The site on the bacterial ThiamineS protein posed a mixed chemical problem: an antibody had to cover exposed valine and phenylalanine side chains while also accommodating an arginine and the polar backbone of the surrounding strands and loops. All structures and changes in binding were computed, not measured.

Target sequence: MDVLIPTPLHSYTGSPRVQAHGETLSGLLDDLDRQFPGIRFRIVDEQNRMRPNMRCFVNNAAVFDLGLPLKESDEVVIVQALSGG

Starting antibody Fv: VH: EVKLVESGGGLVQPGGSLKLSCATSGFTFSYFHMYWVRQNSEKRLEWVAFIDFMGVQKFYADIVKGRFTISRDNAKNTLYLQMSRLKSEDTAMYYCTRGRENKDPDIPLTLAFADWGQGTLVTVSA VL: DIQMTQTTSSLSASLGDRVTISCRASQDIDYNLNWYQQKPDGTVKLLIFYNDQLNSGVPSRFSGSGSGTDYSLTISNLEQEDIATYFCQQDFQLSLTFGGGTKLEIL

Computed backbone of the complex, before any changes:
Amino acid sequence: MDVLIPTPLHSYTGSPRVQAHGETLSGLLDDLDRQFPGIRFRIVDEQNRMRPNMRCFVNNAAVFDLGLPLKESDEVVIVQALSGG
Amino acid sequence: EVKLVESGGGLVQPGGSLKLSCATSGFTFSYFHMYWVRQNSEKRLEWVAFIDFMGVQKFYADIVKGRFTISRDNAKNTLYLQMSRLKSEDTAMYYCTRGRENKDPDIPLTLAFADWGQGTLVTVSA
Amino acid sequence: DIQMTQTTSSLSASLGDRVTISCRASQDIDYNLNWYQQKPDGTVKLLIFYNDQLNSGVPSRFSGSGSGTDYSLTISNLEQEDIATYFCQQDFQLSLTFGGGTKLEIL
């Protein structure tokens, strides 16, 4: 599925848009980290909570639950604010 | 003091083009997401476009996709909206808005319009 | 897209009154609701973000509440400067949308 990567994380991916796979959002983030080591911890904390400066949208709707089921037809958008602490 | 000053509005014929500018001061421009929001003659507010603080990630309302381009020049502290193939329904007051500074780790990232300019009027009429 | 509905388009109240302005979303928006004030001269300010968080510099007589699809802005001890139109806006969906506004007039 298409994943739109926030600009500060392009240092990991080299691209604003990447392909990744997962049955859940957590699994998708694991696949992203396998491809781009270290990127998962930029998006979620050690307790698997979305970092406060991050917003994730699946098919344009906000998602806070990493257990959300995903389909290969889904589009994932990640937005990052600078001052998330 | 945060200041947002829009310019470049005017009267334009359908199918025409116009470029809006928003000069900013009183804050570190490169730290903030920026938006364009418009208000029509019926006083309805519509979000138009988003640009991230680095000027790369961009999102548009469906009604303007393919016709409008948001951009920014962080060295000049200026936000832009390039409008093309203008229609009568694009007639509105266009506001430059700044995203909210997210200082509280217990509050989720919000996509709120924290600071607004006074707007610039775009009239699309034959 | 999420439709935001402010059923009351115009509201009249007296100085010192407590008024409540309602906003309904077409689906659950999980507290992702912001409130704005537009003065008669056209100036717009963010009042409340994330349902109930007061923006810096906004008087404490403004408060937000709600959950799910139903949200409210409350103004206690109404003052002359509160003559304005009030808009809700959701940021649950990336296609950000506003309510139609509620115009507040002082009798």

Antibody residues are marked HC (heavy chain) or LC (light chain), and unmarked residues are the target's. Numbering is sequential along each chain.

The first trial put valine in place of HC Thr110 and arginine in place of LC Leu94, and was predicted to strengthen binding. In CDR-L3, the arginine kept the leucine's contact with Phe57 and backbone hydrogen bond to Asn60, and also reached Val77. HC position 110, in CDR-H3, only grazed Arg55 before and after. Neither mutation could be credited alone, and both were carried forward.

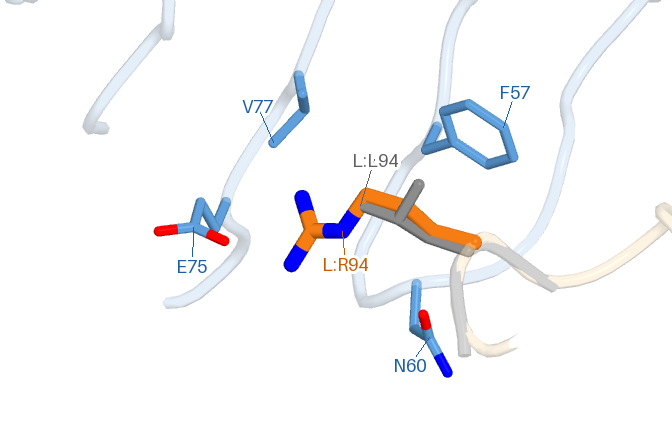
Arginine (orange) in place of LC Leu94 (gray), with target residues Phe57, Asn60, Glu75 and Val77 in blue. Dashes in these pictures mark polar contacts in a single prediction; the text follows the consensus of the predictions, so the two can differ.

Leucine in place of LC Asn32, in CDR-L1, was also predicted to strengthen binding. A hydrogen bond to Arg55 gave way to packing against it, while contact with Phe64 remained. A nonpolar side chain probably suited the aromatic ring and the arginine's aliphatic stem. The leucine was kept.

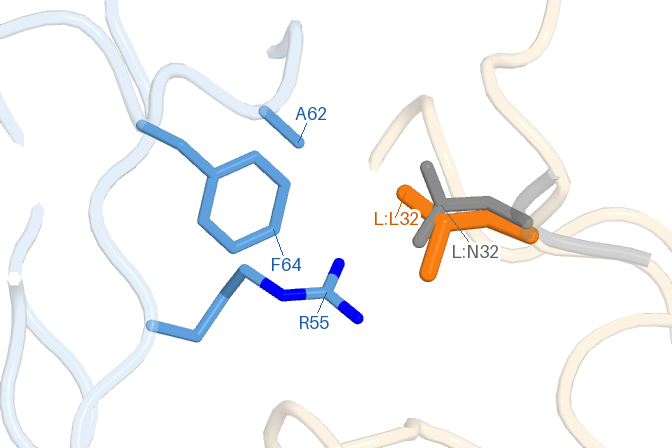
Leucine in place of LC Asn32, beside Arg55 and Phe64.

Tyrosine in place of HC Leu109, with valine in place of LC Arg94, left predicted binding about the same. The tyrosine, in CDR-H3, still lay against Asn53, Arg55 and Ala81 but lost Met54 and the backbone hydrogen bond to Pro52. The valine gave up Val77 and a salt bridge to Glu75. New hydrogen bonds from LC Ser95 to Asn60 may have compensated. Neither mutation was kept.

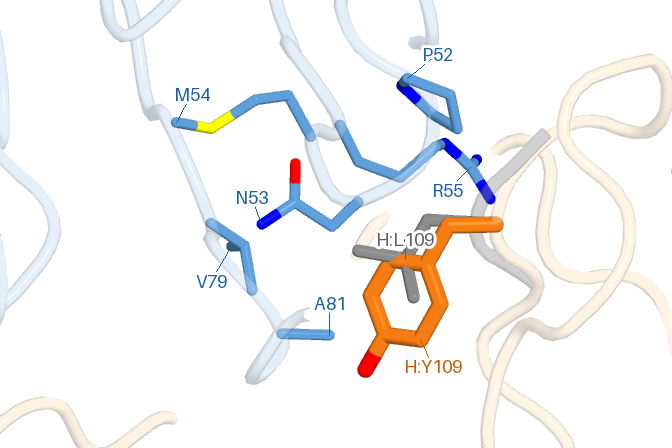
Tyrosine in place of HC Leu109, with Pro52 through Arg55.

Glycine in place of HC Asn102 made little difference to predicted binding and was not adopted. The asparagine's hydrogen bond from CDR-H3 to the Pro52 backbone disappeared, suggesting that it had contributed little.

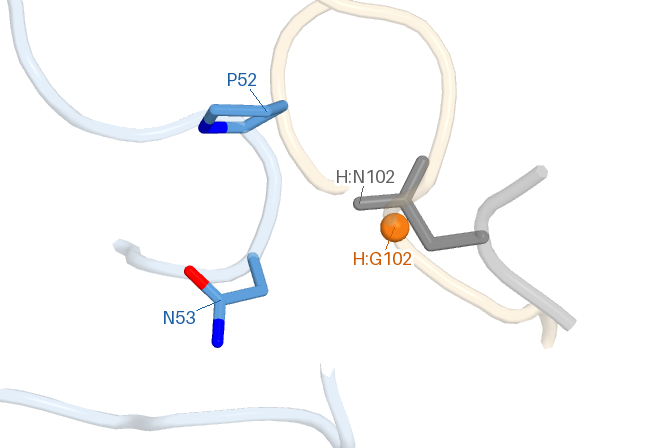
Glycine in place of HC Asn102, near Pro52 and Asn53.

Isoleucine in place of HC Phe59 and threonine in place of HC Val110 were predicted to weaken binding greatly. The phenylalanine, in CDR-H2, had covered Val77 and Val79, which the smaller isoleucine scarcely reached; HC position 110 stayed peripheral. Lost hydrophobic cover was a plausible cause, although the threonine could have contributed. Both were discarded.

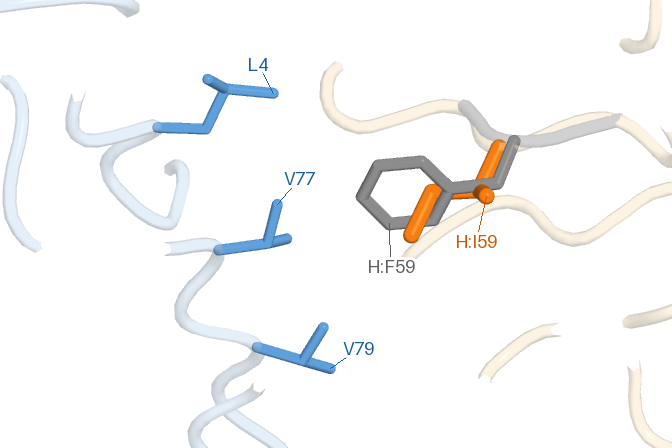
Isoleucine in place of HC Phe59, with Val77 and Val79.

The next trial combined glycine in place of HC Pro105, arginine in place of HC Leu109 and alanine in place of HC Val110, and predicted binding weakened sharply. The proline and valine had made only marginal contact. The arginine reached Phe64 but lost the leucine's packing on Asn53 through Arg55 and Ala81, and its backbone bond to Pro52. Positive charge near Arg55, or a looser CDR-H3, may have been responsible. The set was dropped.

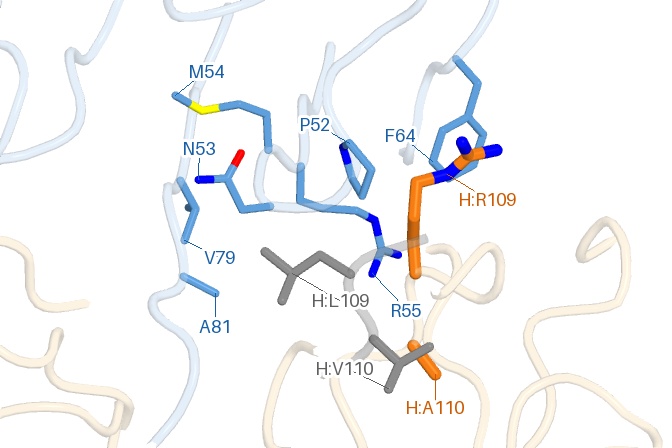
Arginine in place of HC Leu109 and alanine in place of HC Val110, with Pro52, Arg55 and Phe64.

With leucine in place of HC Phe50 and valine in place of HC Leu111, binding was predicted to weaken greatly, and neither was retained. The phenylalanine had skimmed Val79, and the original leucine had rested on Phe57. The variant could not be placed reliably on the target, so its contacts offered no explanation.

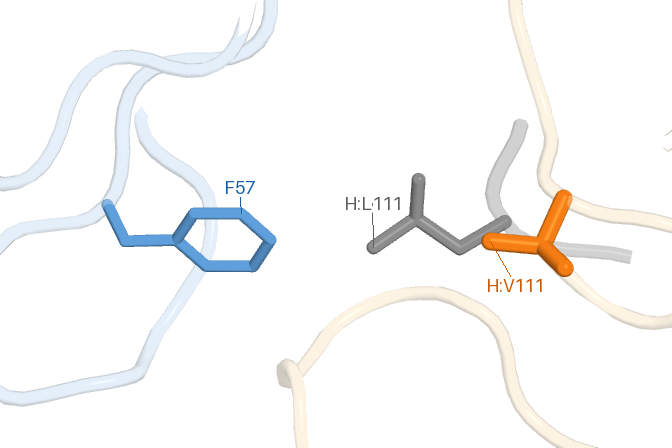
Valine in place of HC Leu111, overlaid on the earlier design's pose beside Phe57.

Phenylalanine in place of HC Tyr31, with isoleucine in place of both HC Val56 and HC Phe59, was predicted to weaken binding substantially and was rejected. The first two positions kept their respective contacts with Leu82 and Thr7. HC Ile59 again fell short of Val77 and Val79, supporting, without proving, a need for the aromatic ring.

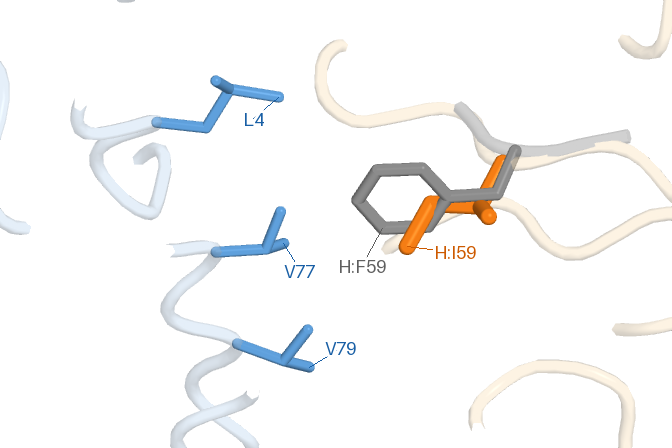
Isoleucine in place of HC Phe59, with Leu4, Val77 and Val79.

Aspartate in place of LC Leu32 was predicted to weaken binding greatly. It formed a salt bridge with Arg55 but gave up packing on Arg55 and Phe64. The charge pair apparently could not repay the lost nonpolar contact and the cost of desolvating a carboxylate, and the leucine stayed.

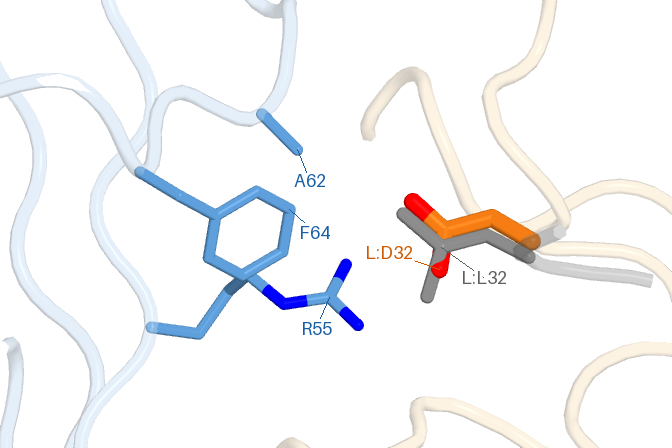
Aspartate in place of LC Leu32, beside Arg55 and Phe64.

Glycine in place of HC Val56 and arginine in place of HC Leu109 brought a large predicted weakening and were set aside. The original residues had contacted Thr7 and the stretch from Pro52 to Arg55, respectively. No dependable model of the complex emerged, leaving the cause uncertain.

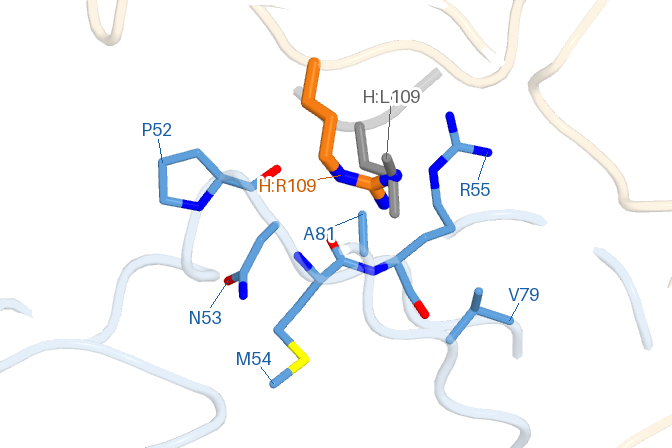
Arginine in place of HC Leu109, overlaid on the earlier design's pose near Pro52 through Arg55.

Histidine in place of HC Tyr31, asparagine in place of HC His33 and leucine in place of LC Arg94 were together predicted to strengthen binding. In CDR-H1, the new histidine still met Leu82, and the asparagine preserved a hydrogen bond to the Gln80 backbone but lost Ala81. The leucine held Phe57 and the Asn60 backbone while giving up Val77 and the Glu75 salt bridge. Although HC Phe50 now packed against Val79, the contacts did not readily explain the gain. This became the best design so far.

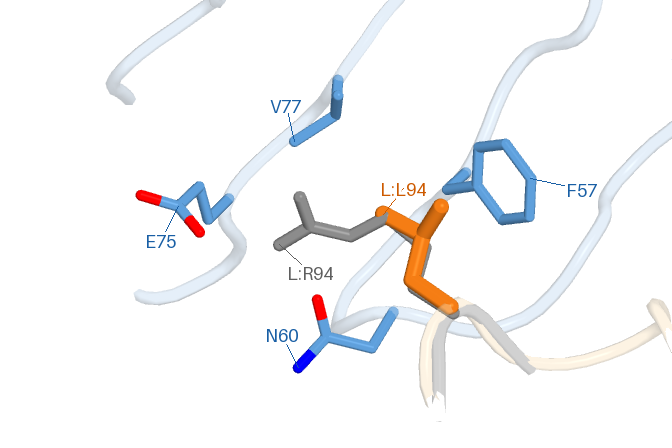
Leucine in place of LC Arg94, with Phe57, Asn60, Glu75 and Val77.

Phenylalanine in place of HC Leu109 left predicted binding essentially unchanged. The ring preserved the leucine's contacts and added Val79 and Gln80, so the site seemed to tolerate extra bulk without rewarding it. The leucine was retained.

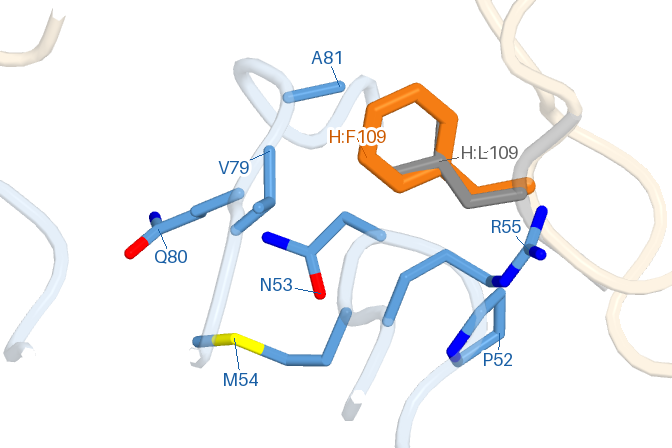
Phenylalanine in place of HC Leu109, with Arg55, Val79 and Gln80.

Methionine in place of HC Gln57, in CDR-H2, was likewise predicted to be about neutral and was not kept. Hydrogen bonds with Thr7 and the Ile78 backbone were exchanged for nonpolar contact with Leu4 and Val79, apparently an even trade.

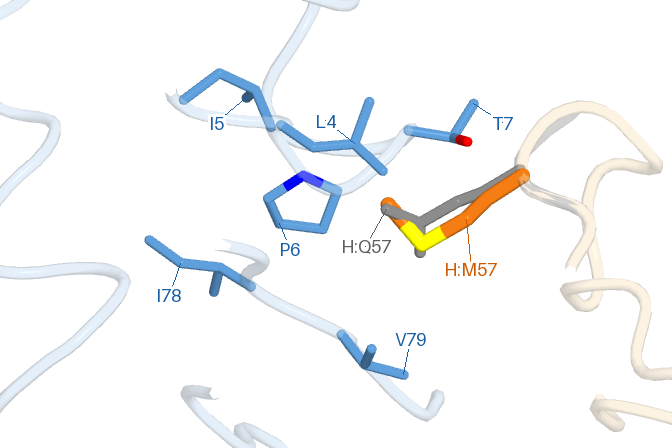
Methionine in place of HC Gln57, with Leu4, Thr7, Ile78 and Val79.

Pairing tyrosine in place of HC Leu109 with valine in place of HC Leu111 was predicted to weaken binding severely. The tyrosine kept the packing but lost the Pro52 backbone bond, and the shorter valine no longer reached Phe57. Because that tyrosine had been tolerated in another combination, the valine was the likelier cause. Both were discarded.

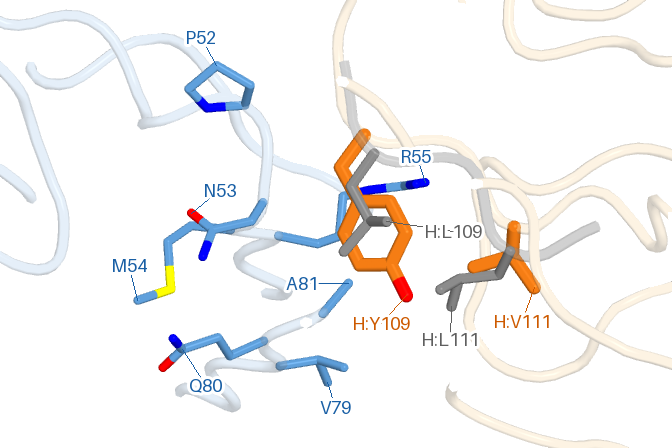
Tyrosine in place of HC Leu109 and valine in place of HC Leu111, near Pro52 through Arg55.

Alanine in place of LC Asp91 and isoleucine in place of LC Phe92 greatly weakened predicted binding and were rejected. In CDR-L3, the alanine lost a salt bridge and hydrogen bond to Arg55. The isoleucine kept a backbone bond to Ala62 but not the ring's packing on Ala61 and Ala62. Either loss could have mattered.

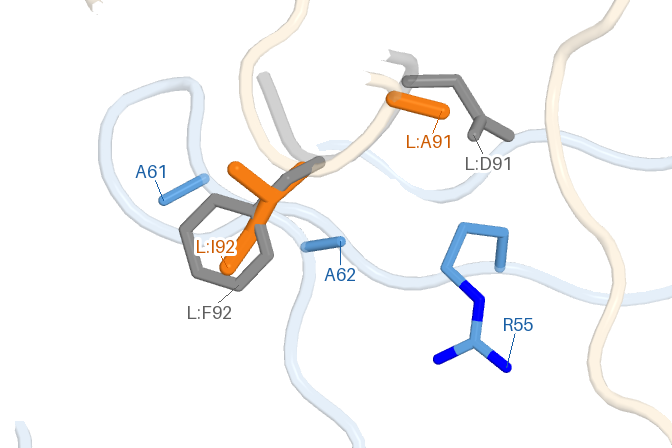
Alanine in place of LC Asp91 and isoleucine in place of LC Phe92, with Arg55, Ala61 and Ala62.

For threonine in place of HC Asp52 and leucine in place of LC Gln93, much weaker binding was predicted. The leucine gained closer contact with Ala61, but the threonine lost the aspartate's hydrogen bond to Thr7. Bonds from other HC residues to Thr7, Gln80 and Pro52 also vanished, suggesting a wider disturbance. Neither mutation was kept.

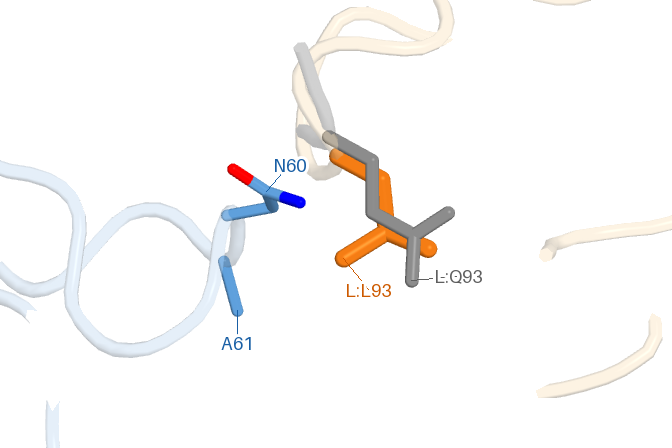
Leucine in place of LC Gln93, beside Asn60 and Ala61.

The best design overall came from the eleventh trial and was predicted to bind far more strongly than the start, with a confidently modelled interface. It carried HC His31, HC Asn33, HC Val110 and LC Leu32, with LC position 94 back at its original leucine.

Final design: VH: EVKLVESGGGLVQPGGSLKLSCATSGFTFSHFNMYWVRQNSEKRLEWVAFIDFMGVQKFYADIVKGRFTISRDNAKNTLYLQMSRLKSEDTAMYYCTRGRENKDPDIPLVLAFADWGQGTLVTVSA VL: DIQMTQTTSSLSASLGDRVTISCRASQDIDYLLNWYQQKPDGTVKLLIFYNDQLNSGVPSRFSGSGSGTDYSLTISNLEQEDIATYFCQQDFQLSLTFGGGTKLEIL

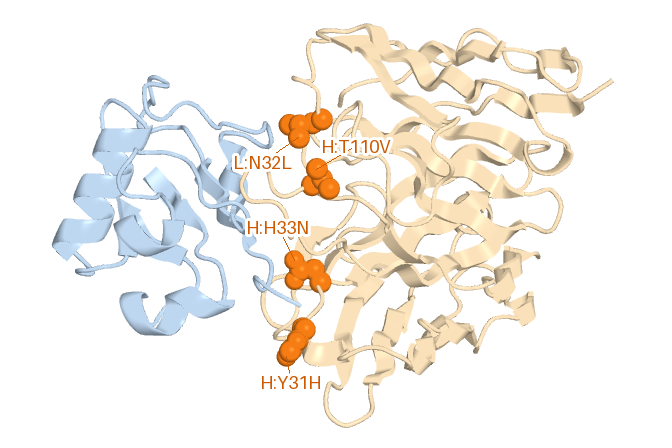
The final complex, with the target pale blue, the binder pale orange and side chains that differ from the start as orange spheres.

Taken together, the predictions favored nonpolar side chains large enough to cover the target's hydrophobic patches: HC Phe59 over Val77 and Val79, HC Leu111 on Phe57, LC Phe92 on Ala61 and Ala62, and leucine or phenylalanine at HC position 109. Around Arg55, they favored leucine at LC position 32 alongside a salt bridge from LC Asp91. The preferred design also kept hydrogen bonds from HC Asp52 to Thr7 and from HC Asn33 to the Gln80 backbone, whereas HC positions 57 and 102 tolerated change. The predictions argued against aspartate at LC position 32 and, less certainly because the mutations came in groups, against arginine at HC position 109, smaller side chains at HC positions 59 and 111, and removal of HC Asp52 or LC Asp91.